# Shaping a nanobody against a hemerythrin-like protein

The surface this nanobody covers is mostly helical, with hydrophobic side chains set among many acidic ones and an N-terminal loop alongside. It belongs to a hemerythrin-like domain-containing protein from Bacteroidota.

Target sequence: MQKDAPAYKGLPTGLEEKAAYASNFYEEDLVTHFAEEEKILKMVVGIQPALDVLIEAIFNEHQELHSLFKLINENPDLAVHLNETGKKLEDHVRKEERELFPMIQESCTEEMMIAIDKSLSAK

Starting nanobody: QVQLQESGGGLEQAGDSLRLSCAASGLLFRLFDMGWFRQAPGKEREFVAYISSSGSTTYYTNSVKGRFTISRDNAKNTVYLQMNSLKPEDTAVYYCARGLLMRYLGGFGPDAYWGQGTQVTVSS

A model of the two together, with the target as the first chain:
Amino acid sequence: MQKDAPAYKGLPTGLEEKAAYASNFYEEDLVTHFAEEEKILKMVVGIQPALDVLIEAIFNEHQELHSLFKLINENPDLAVHLNETGKKLEDHVRKEERELFPMIQESCTEEMMIAIDKSLSAK
Amino acid sequence: QVQLQESGGGLEQAGDSLRLSCAASGLLFRLFDMGWFRQAPGKEREFVAYISSSGSTTYYTNSVKGRFTISRDNAKNTVYLQMNSLKPEDTAVYYCARGLLMRYLGGFGPDAYWGQGTQVTVSS
């Protein structure tokens, strides 16, 4: 969890409460978030080699994160597992904000970005 | 380049209503969580309201719950803050913010984008 940003209240403090919160977040937010990102990534594969390398890394990180979140209820070392899962997600989000999305915006034409936005609004 | 521009601030009397808007430039707006923060003179910036990327989850600081409503229009890349029953203690510069997965990360991280702010002044 980040210590230097303004935060809203509601984050749990107990270990079991943290695990329940993480599982709910995974099912309610993260699965959908990954699916929407992967839809974008599939539309932009092949545009630029450096972007393709990054896209492959993002797909791999999504799979690892799926596994980490699904193991929350099965891991006897819950405190360690939650900390590792949180750090992995934080590093992943930083990569998306600092590298992935800027590279997509730089590599795509306005027409391509409009098509991506249209795709995301379907469904 | 992501840019956030707040608007709609002004001078109001206690009990009045005001709607703030935050226009986001850049694409993929619908992937991001959005929030409103405020900073009163001499105080630290504080959280006001949060809305998830889908719009399905909202959170409010206790002092505005029931009075303020956050909403978003993904077609216009805009987030709103409807402020009803204004109080003098709502006086502040209001900032919108954009980030990813804020529900789990507990706030807007070092890579969050912030607007320049819009002043709201509420007289008694």

Numbering runs sequentially along each chain, not by an antibody scheme. The binder's CDR3 lies against target Phe25, Leu89 and Val93, its CDR1 covers target Phe101 and Met113, and its CDR2 meets target Tyr8. Every structure and change in binding here is computed, not measured. Each design modifies the current lead, initially the starting nanobody.

Design 1. R30S/Y104F is predicted to make the binder neither tighter nor looser than the current lead. Binder Ser30 gives up most of arginine's contact with target Leu120 and Ser121. Binder Phe104 keeps a ring against target Phe25, Phe69 and Leu89, suggesting that the tyrosine hydroxyl is dispensable.

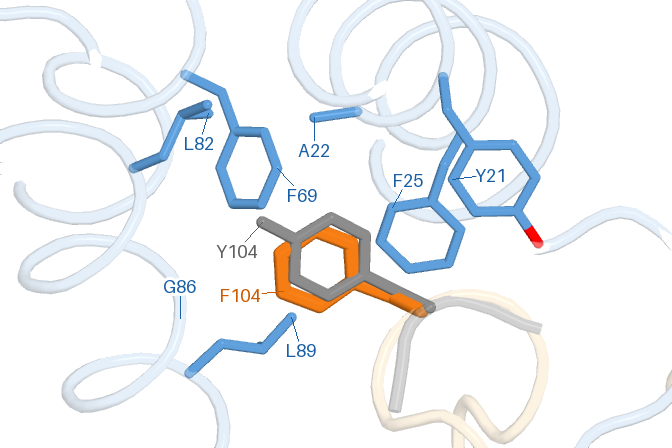
Y104F beside target Phe25, Phe69 and Leu89, with the old side chain gray, the new one orange and target residues blue. Throughout, dashed lines are the polar contacts of just the one model drawn; the description keeps to bonds found in a majority of the models.

Design 2. In a word, the prediction for R103F/G109D is worse. Phenylalanine cannot reproduce binder Arg103's hydrogen bond to target Asn24 or its salt bridge to Asp29. Binder Asp109 pairs with target Arg94 but sits near the like charge of Glu97, so either swap could be responsible.

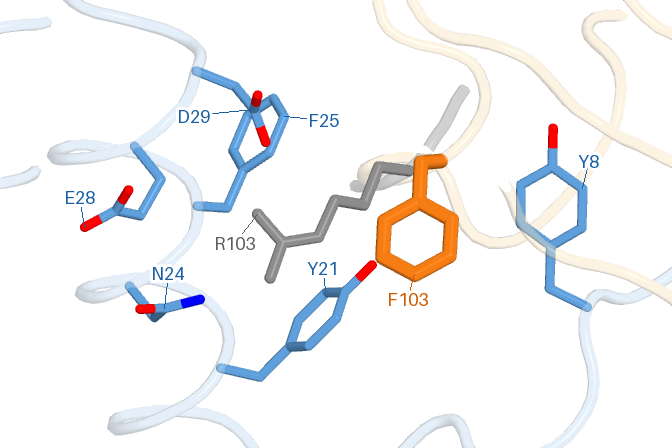
R103F with target Tyr8, Tyr21, Asn24 and Asp29.

Design 3. With Y104L/G109S in place, modelled binding falls. Binder Leu104 keeps most of tyrosine's neighbors but loses target Ala22, while binder Ser109 adds a hydrogen bond to target Glu97. Perhaps leucine fills this aromatic pocket less well than a ring does.

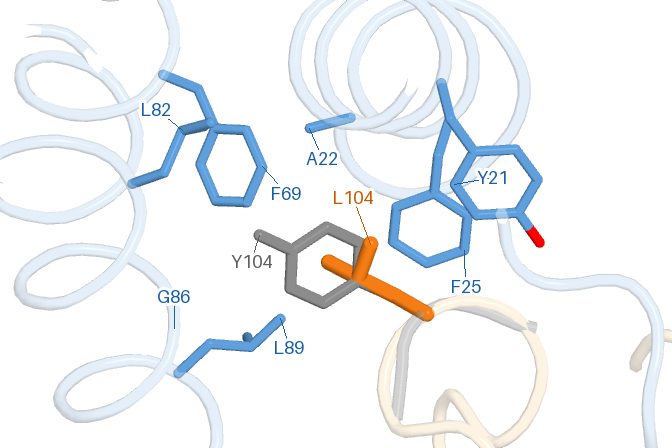
Y104L with target Ala22, Phe25, Phe69 and Leu89.

Design 4. The computed binding call for F32R/L100R is a large loss. In the current lead, binder Phe32 rests on target Phe101, and binder Leu100 on target Val93 and Glu97. The variant cannot be placed reliably, plausibly because two charges now face largely nonpolar partners.

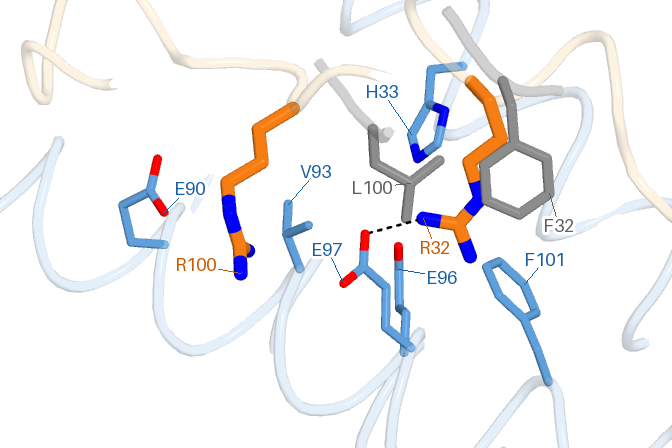
F32R/L100R with target Val93, Glu97 and Phe101.

Design 5. L101R is assessed alone, and the prediction is strongly unfavorable. Binder Leu101 nestles among target Phe25, Leu30, His33 and Val93. Arginine yields no dependable complex, probably because burying a charge in this greasy pocket is costly.

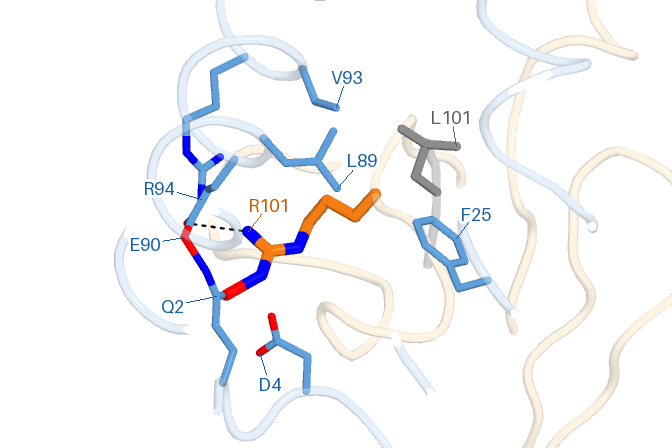
L101R with target Phe25, Leu89, Glu90 and Val93.

Design 6. Y104F/G107P is expected to leave the binder about as tight as the current lead. Binder Phe104 again trades target Tyr21 for Gly86 and keeps its other neighbors. Binder Pro107 leans on target Tyr8, which glycine only grazes, with no evident benefit.

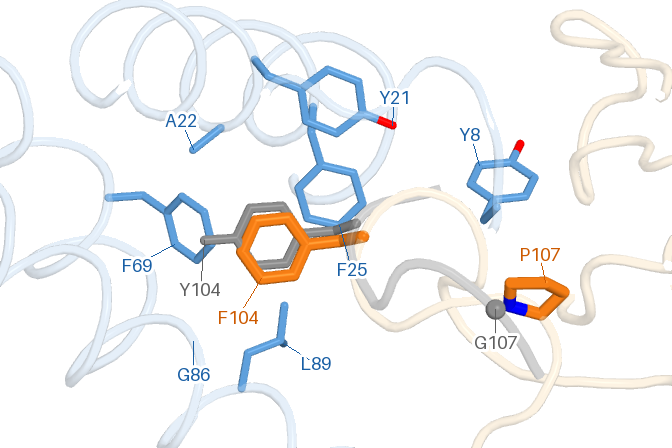
Y104F/G107P with target Tyr8, Phe25 and Phe69.

Design 7. Summed up briefly, the forecast for Y50K/Y59P is much worse. Both binder tyrosines lie against target Tyr8, and without them no convincing binding mode emerges. Lysine brings charge to an aromatic contact, and proline may distort the binder's strand.

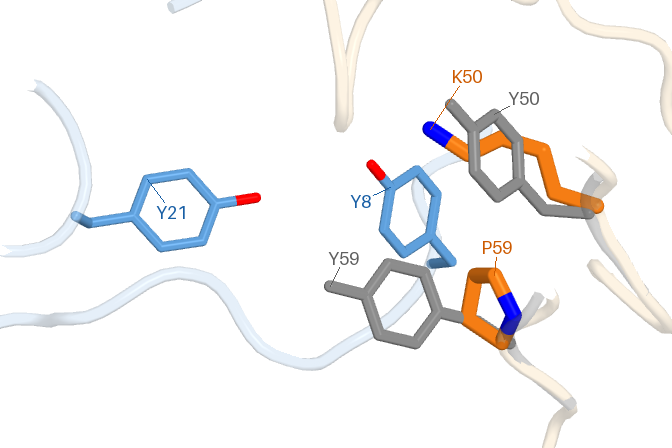
Y50K/Y59P laid onto the current lead's pose, with target Tyr8 and Tyr21.

Design 8. With Y50M/Y59T, predicted binding stays level. Binder Met50 only brushes target Tyr8, but binder Thr59 keeps contact with that ring and adds a hydrogen bond. Neither tyrosine seems essential, given suitable replacements.

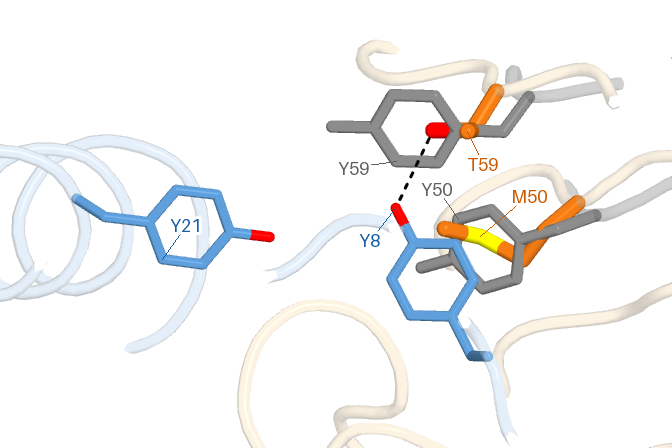
Y50M/Y59T with target Tyr8 and Tyr21.

Design 9. For L101Y/G107D, the modelled call is a gain, and this becomes the current lead. Binder Tyr101 keeps leucine's contacts, reaches target Leu89 and hydrogen-bonds to target His33 and Glu96. Binder Asp107 hardly meets the target, so a better-filled pocket is the likelier cause, though the swaps are not tested separately.

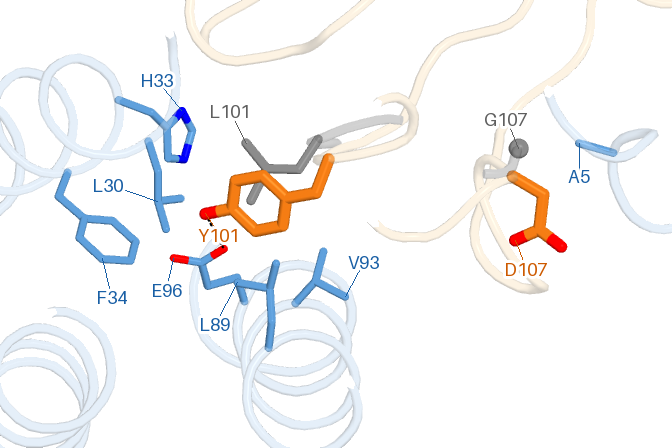
L101Y/G107D with target Leu30, His33, Leu89 and Glu96.

Design 10. R30S/Y101L is weighed against the new lead, and the prediction is unfavorable. Binder Leu101 lacks tyrosine's ring and both its hydrogen bonds. R30S looks harmless in design 1, but binder Arg30 now has a salt bridge to target Asp117 and a hydrogen bond to Ser121 to lose, so both swaps may contribute.

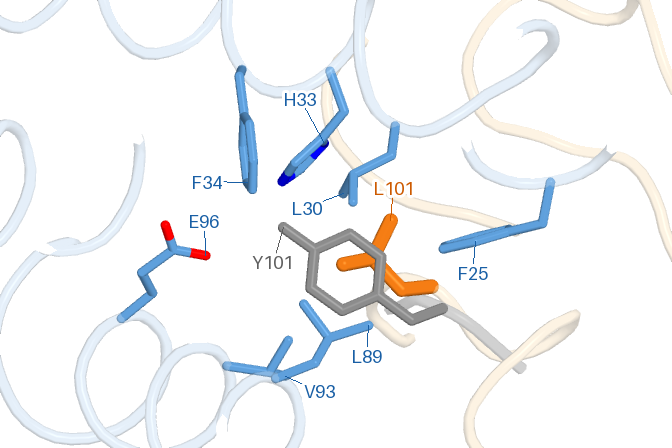
Y101L with target Phe25, His33 and Glu96.

Design 11. Y104N/P110F is predicted to make a far looser binder, and its placement is uncertain. Small, polar asparagine seems a poor substitute for binder Tyr104 against target Phe25, Phe69 and Leu89. Binder Pro110 only skims target Arg98, but may help shape CDR3.

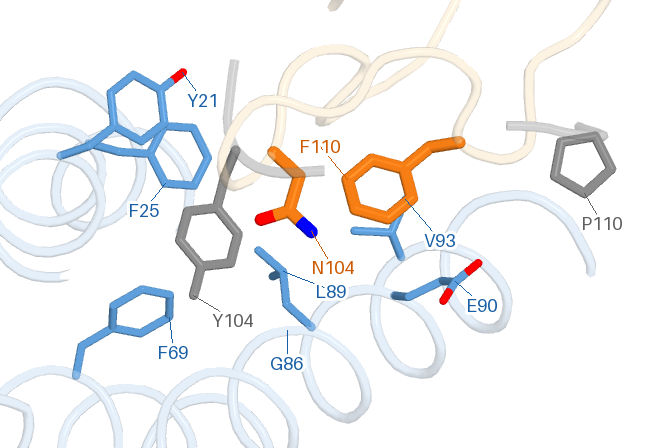
Y104N/P110F with target Phe25, Phe69 and Leu89.

Design 12. The short verdict on S52D/L105V, as computed, is much worse. Binder Ser52 sits near target Asp29, where an aspartate may be repelled: it makes no stable contact, and binder Thr57 loses its hydrogen bond to that residue. The shorter binder Val105 keeps target Leu89 but loses Glu90.

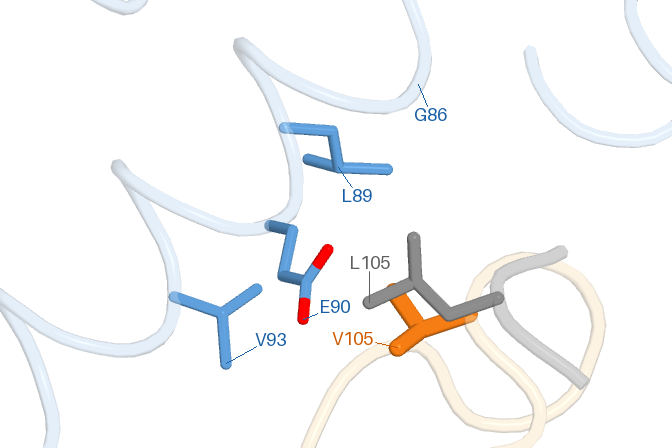
L105V with target Leu89, Glu90 and Val93.

Design 13. With Y101G in place, expected binding falls sharply. Glycine leaves nothing to fill the space among target Phe25, Leu30, His33, Leu89 and Val93, and no trustworthy complex results. This lone swap points to binder position 101 as an anchor.

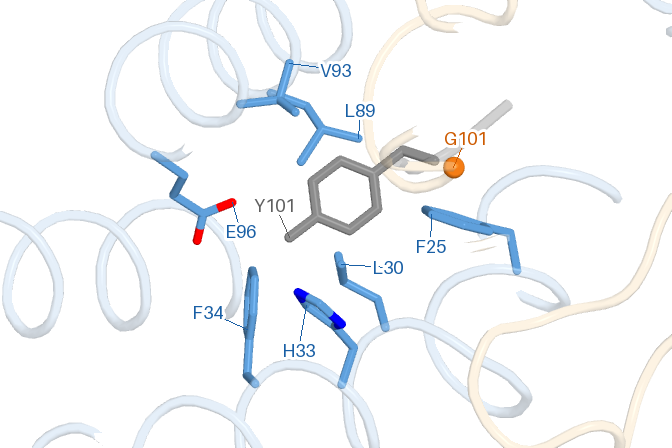
Y101G laid onto the current lead's pose, with target Phe25, His33 and Val93.

Design 14. The predicted call for L27Y is a gain, making it the current lead. Binder Tyr27 keeps target Met113 and exchanges Gln105 for Ile114 and Asp117. Target Asp117 also gains a hydrogen bond to binder Leu28's backbone while losing its salt bridge to binder Arg30. The broader ring probably covers this helix better.

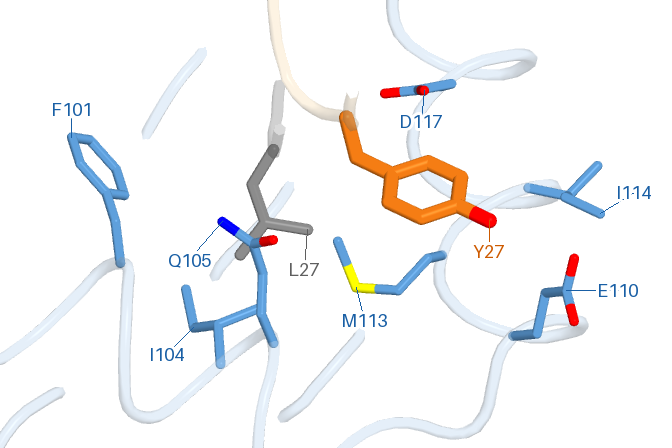
L27Y with target Gln105, Met113, Ile114 and Asp117.

Design 15. Y104M/G106F is evaluated next, and the computed result is strongly unfavorable. Binder Met104 loses target Ala22 and Phe69. Binder Phe106 touches target Leu11 but forfeits glycine's backbone hydrogen bond to Tyr8. Binder Arg103 also loses its bonds to target Asn24 and Asp29, hinting at a wider disturbance of CDR3.

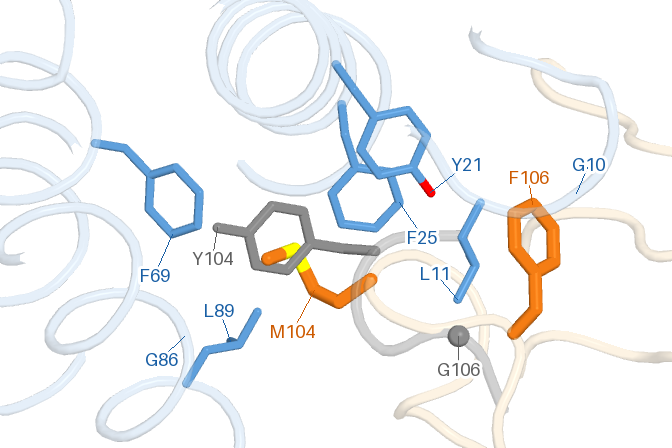
Y104M/G106F with target Leu11, Phe25, Phe69 and Leu89.

Design 16. L100K/Y101T is expected to loosen the binder greatly, and no reliable arrangement is found. Lysine puts a charge where binder Leu100 meets target Val93, and nearby Glu97 apparently offers no rescue. Threonine is probably too small and polar for the pocket that binder Tyr101 fills.

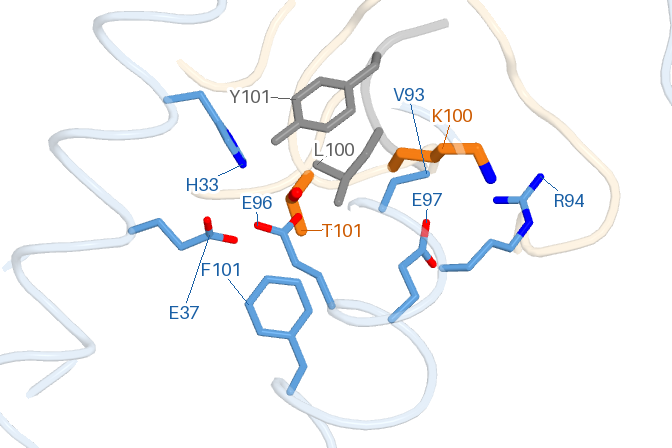
L100K/Y101T laid onto the current lead's pose, with target His33, Val93 and Glu97.

Design 17. In brief, L28R/Y104L is predicted to be much worse. The binder shifts to a different pose, where its Arg28 pairs with target Glu36 in place of leucine's contacts with target Phe101 and Met113. Binder Leu104 ends up outside the pocket, glancing off target Tyr8 and Leu11. Weakening two hydrophobic contacts together may explain the move.

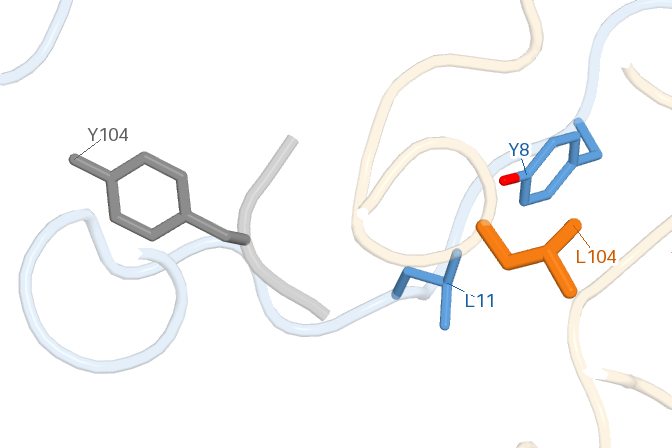
Y104L with target Tyr8 and Leu11, the old binder laid onto the new pose.

Design 18. With Y59D/Y101F, modelled binding rises, and both swaps are kept. Binder Asp59 stays against target Tyr8, hydrogen-bonds to it and adds a salt bridge to Lys9. Binder Phe101 gives up a hydrogen bond to target His33 but retains its pocket neighbors. The new charge pair is a plausible cause, though neither swap is isolated.

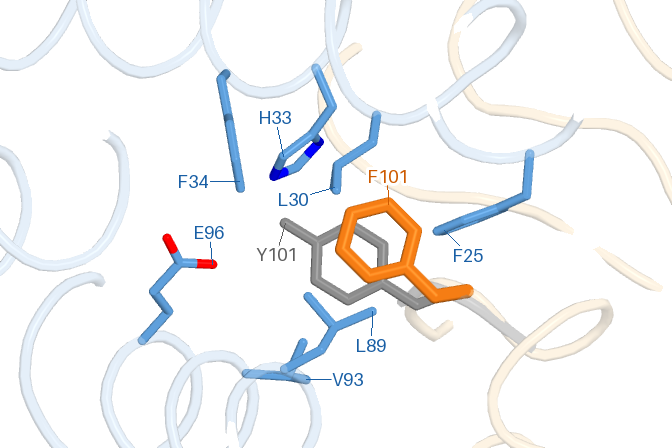
Y101F with target Phe25, Leu30, His33, Leu89 and Val93.

Design 18 is the best overall. It carries L27Y/Y59D/L101F/G107D, has a confidently modelled interface and is predicted to bind far better than the start.

Final sequence: QVQLQESGGGLEQAGDSLRLSCAASGYLFRLFDMGWFRQAPGKEREFVAYISSSGSTTDYTNSVKGRFTISRDNAKNTVYLQMNSLKPEDTAVYYCARGLFMRYLGDFGPDAYWGQGTQVTVSS

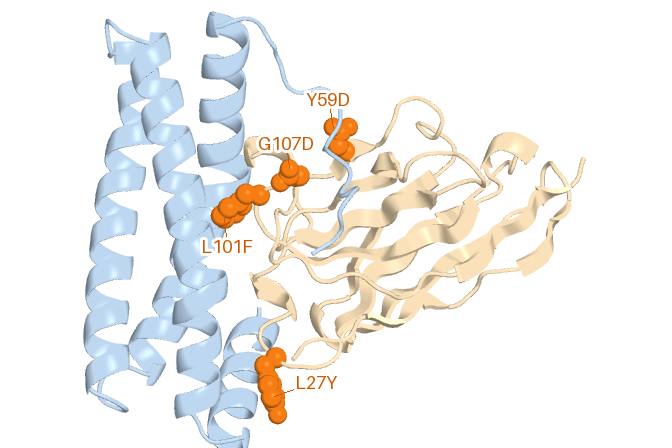
The final complex, with the target pale blue, the binder pale orange and side chains that differ from the start as orange spheres.

The predictions favor a binder built around two CDR3 rings. Position 101 does best with phenylalanine or tyrosine against target Phe25, Leu30 and His33, and position 104 accepts either ring beside target Phe69. Every design with a nonaromatic residue at 104 fares worse, although each includes a second swap.

Around that core, the favored binder has Tyr27 on target Met113, hydrophobic side chains at 28, 32, 100 and 105, and glycine at 106. Its Arg103 and Asp59 meet opposite charges at target Asp29 and Lys9. Of these, only Tyr27 is tested alone.

The clearest things to avoid are arginine or an empty pocket at binder position 101. Paired swaps also argue, less firmly, against positive charges at the hydrophobic contacts, proline at 59 and an acid facing target Asp29.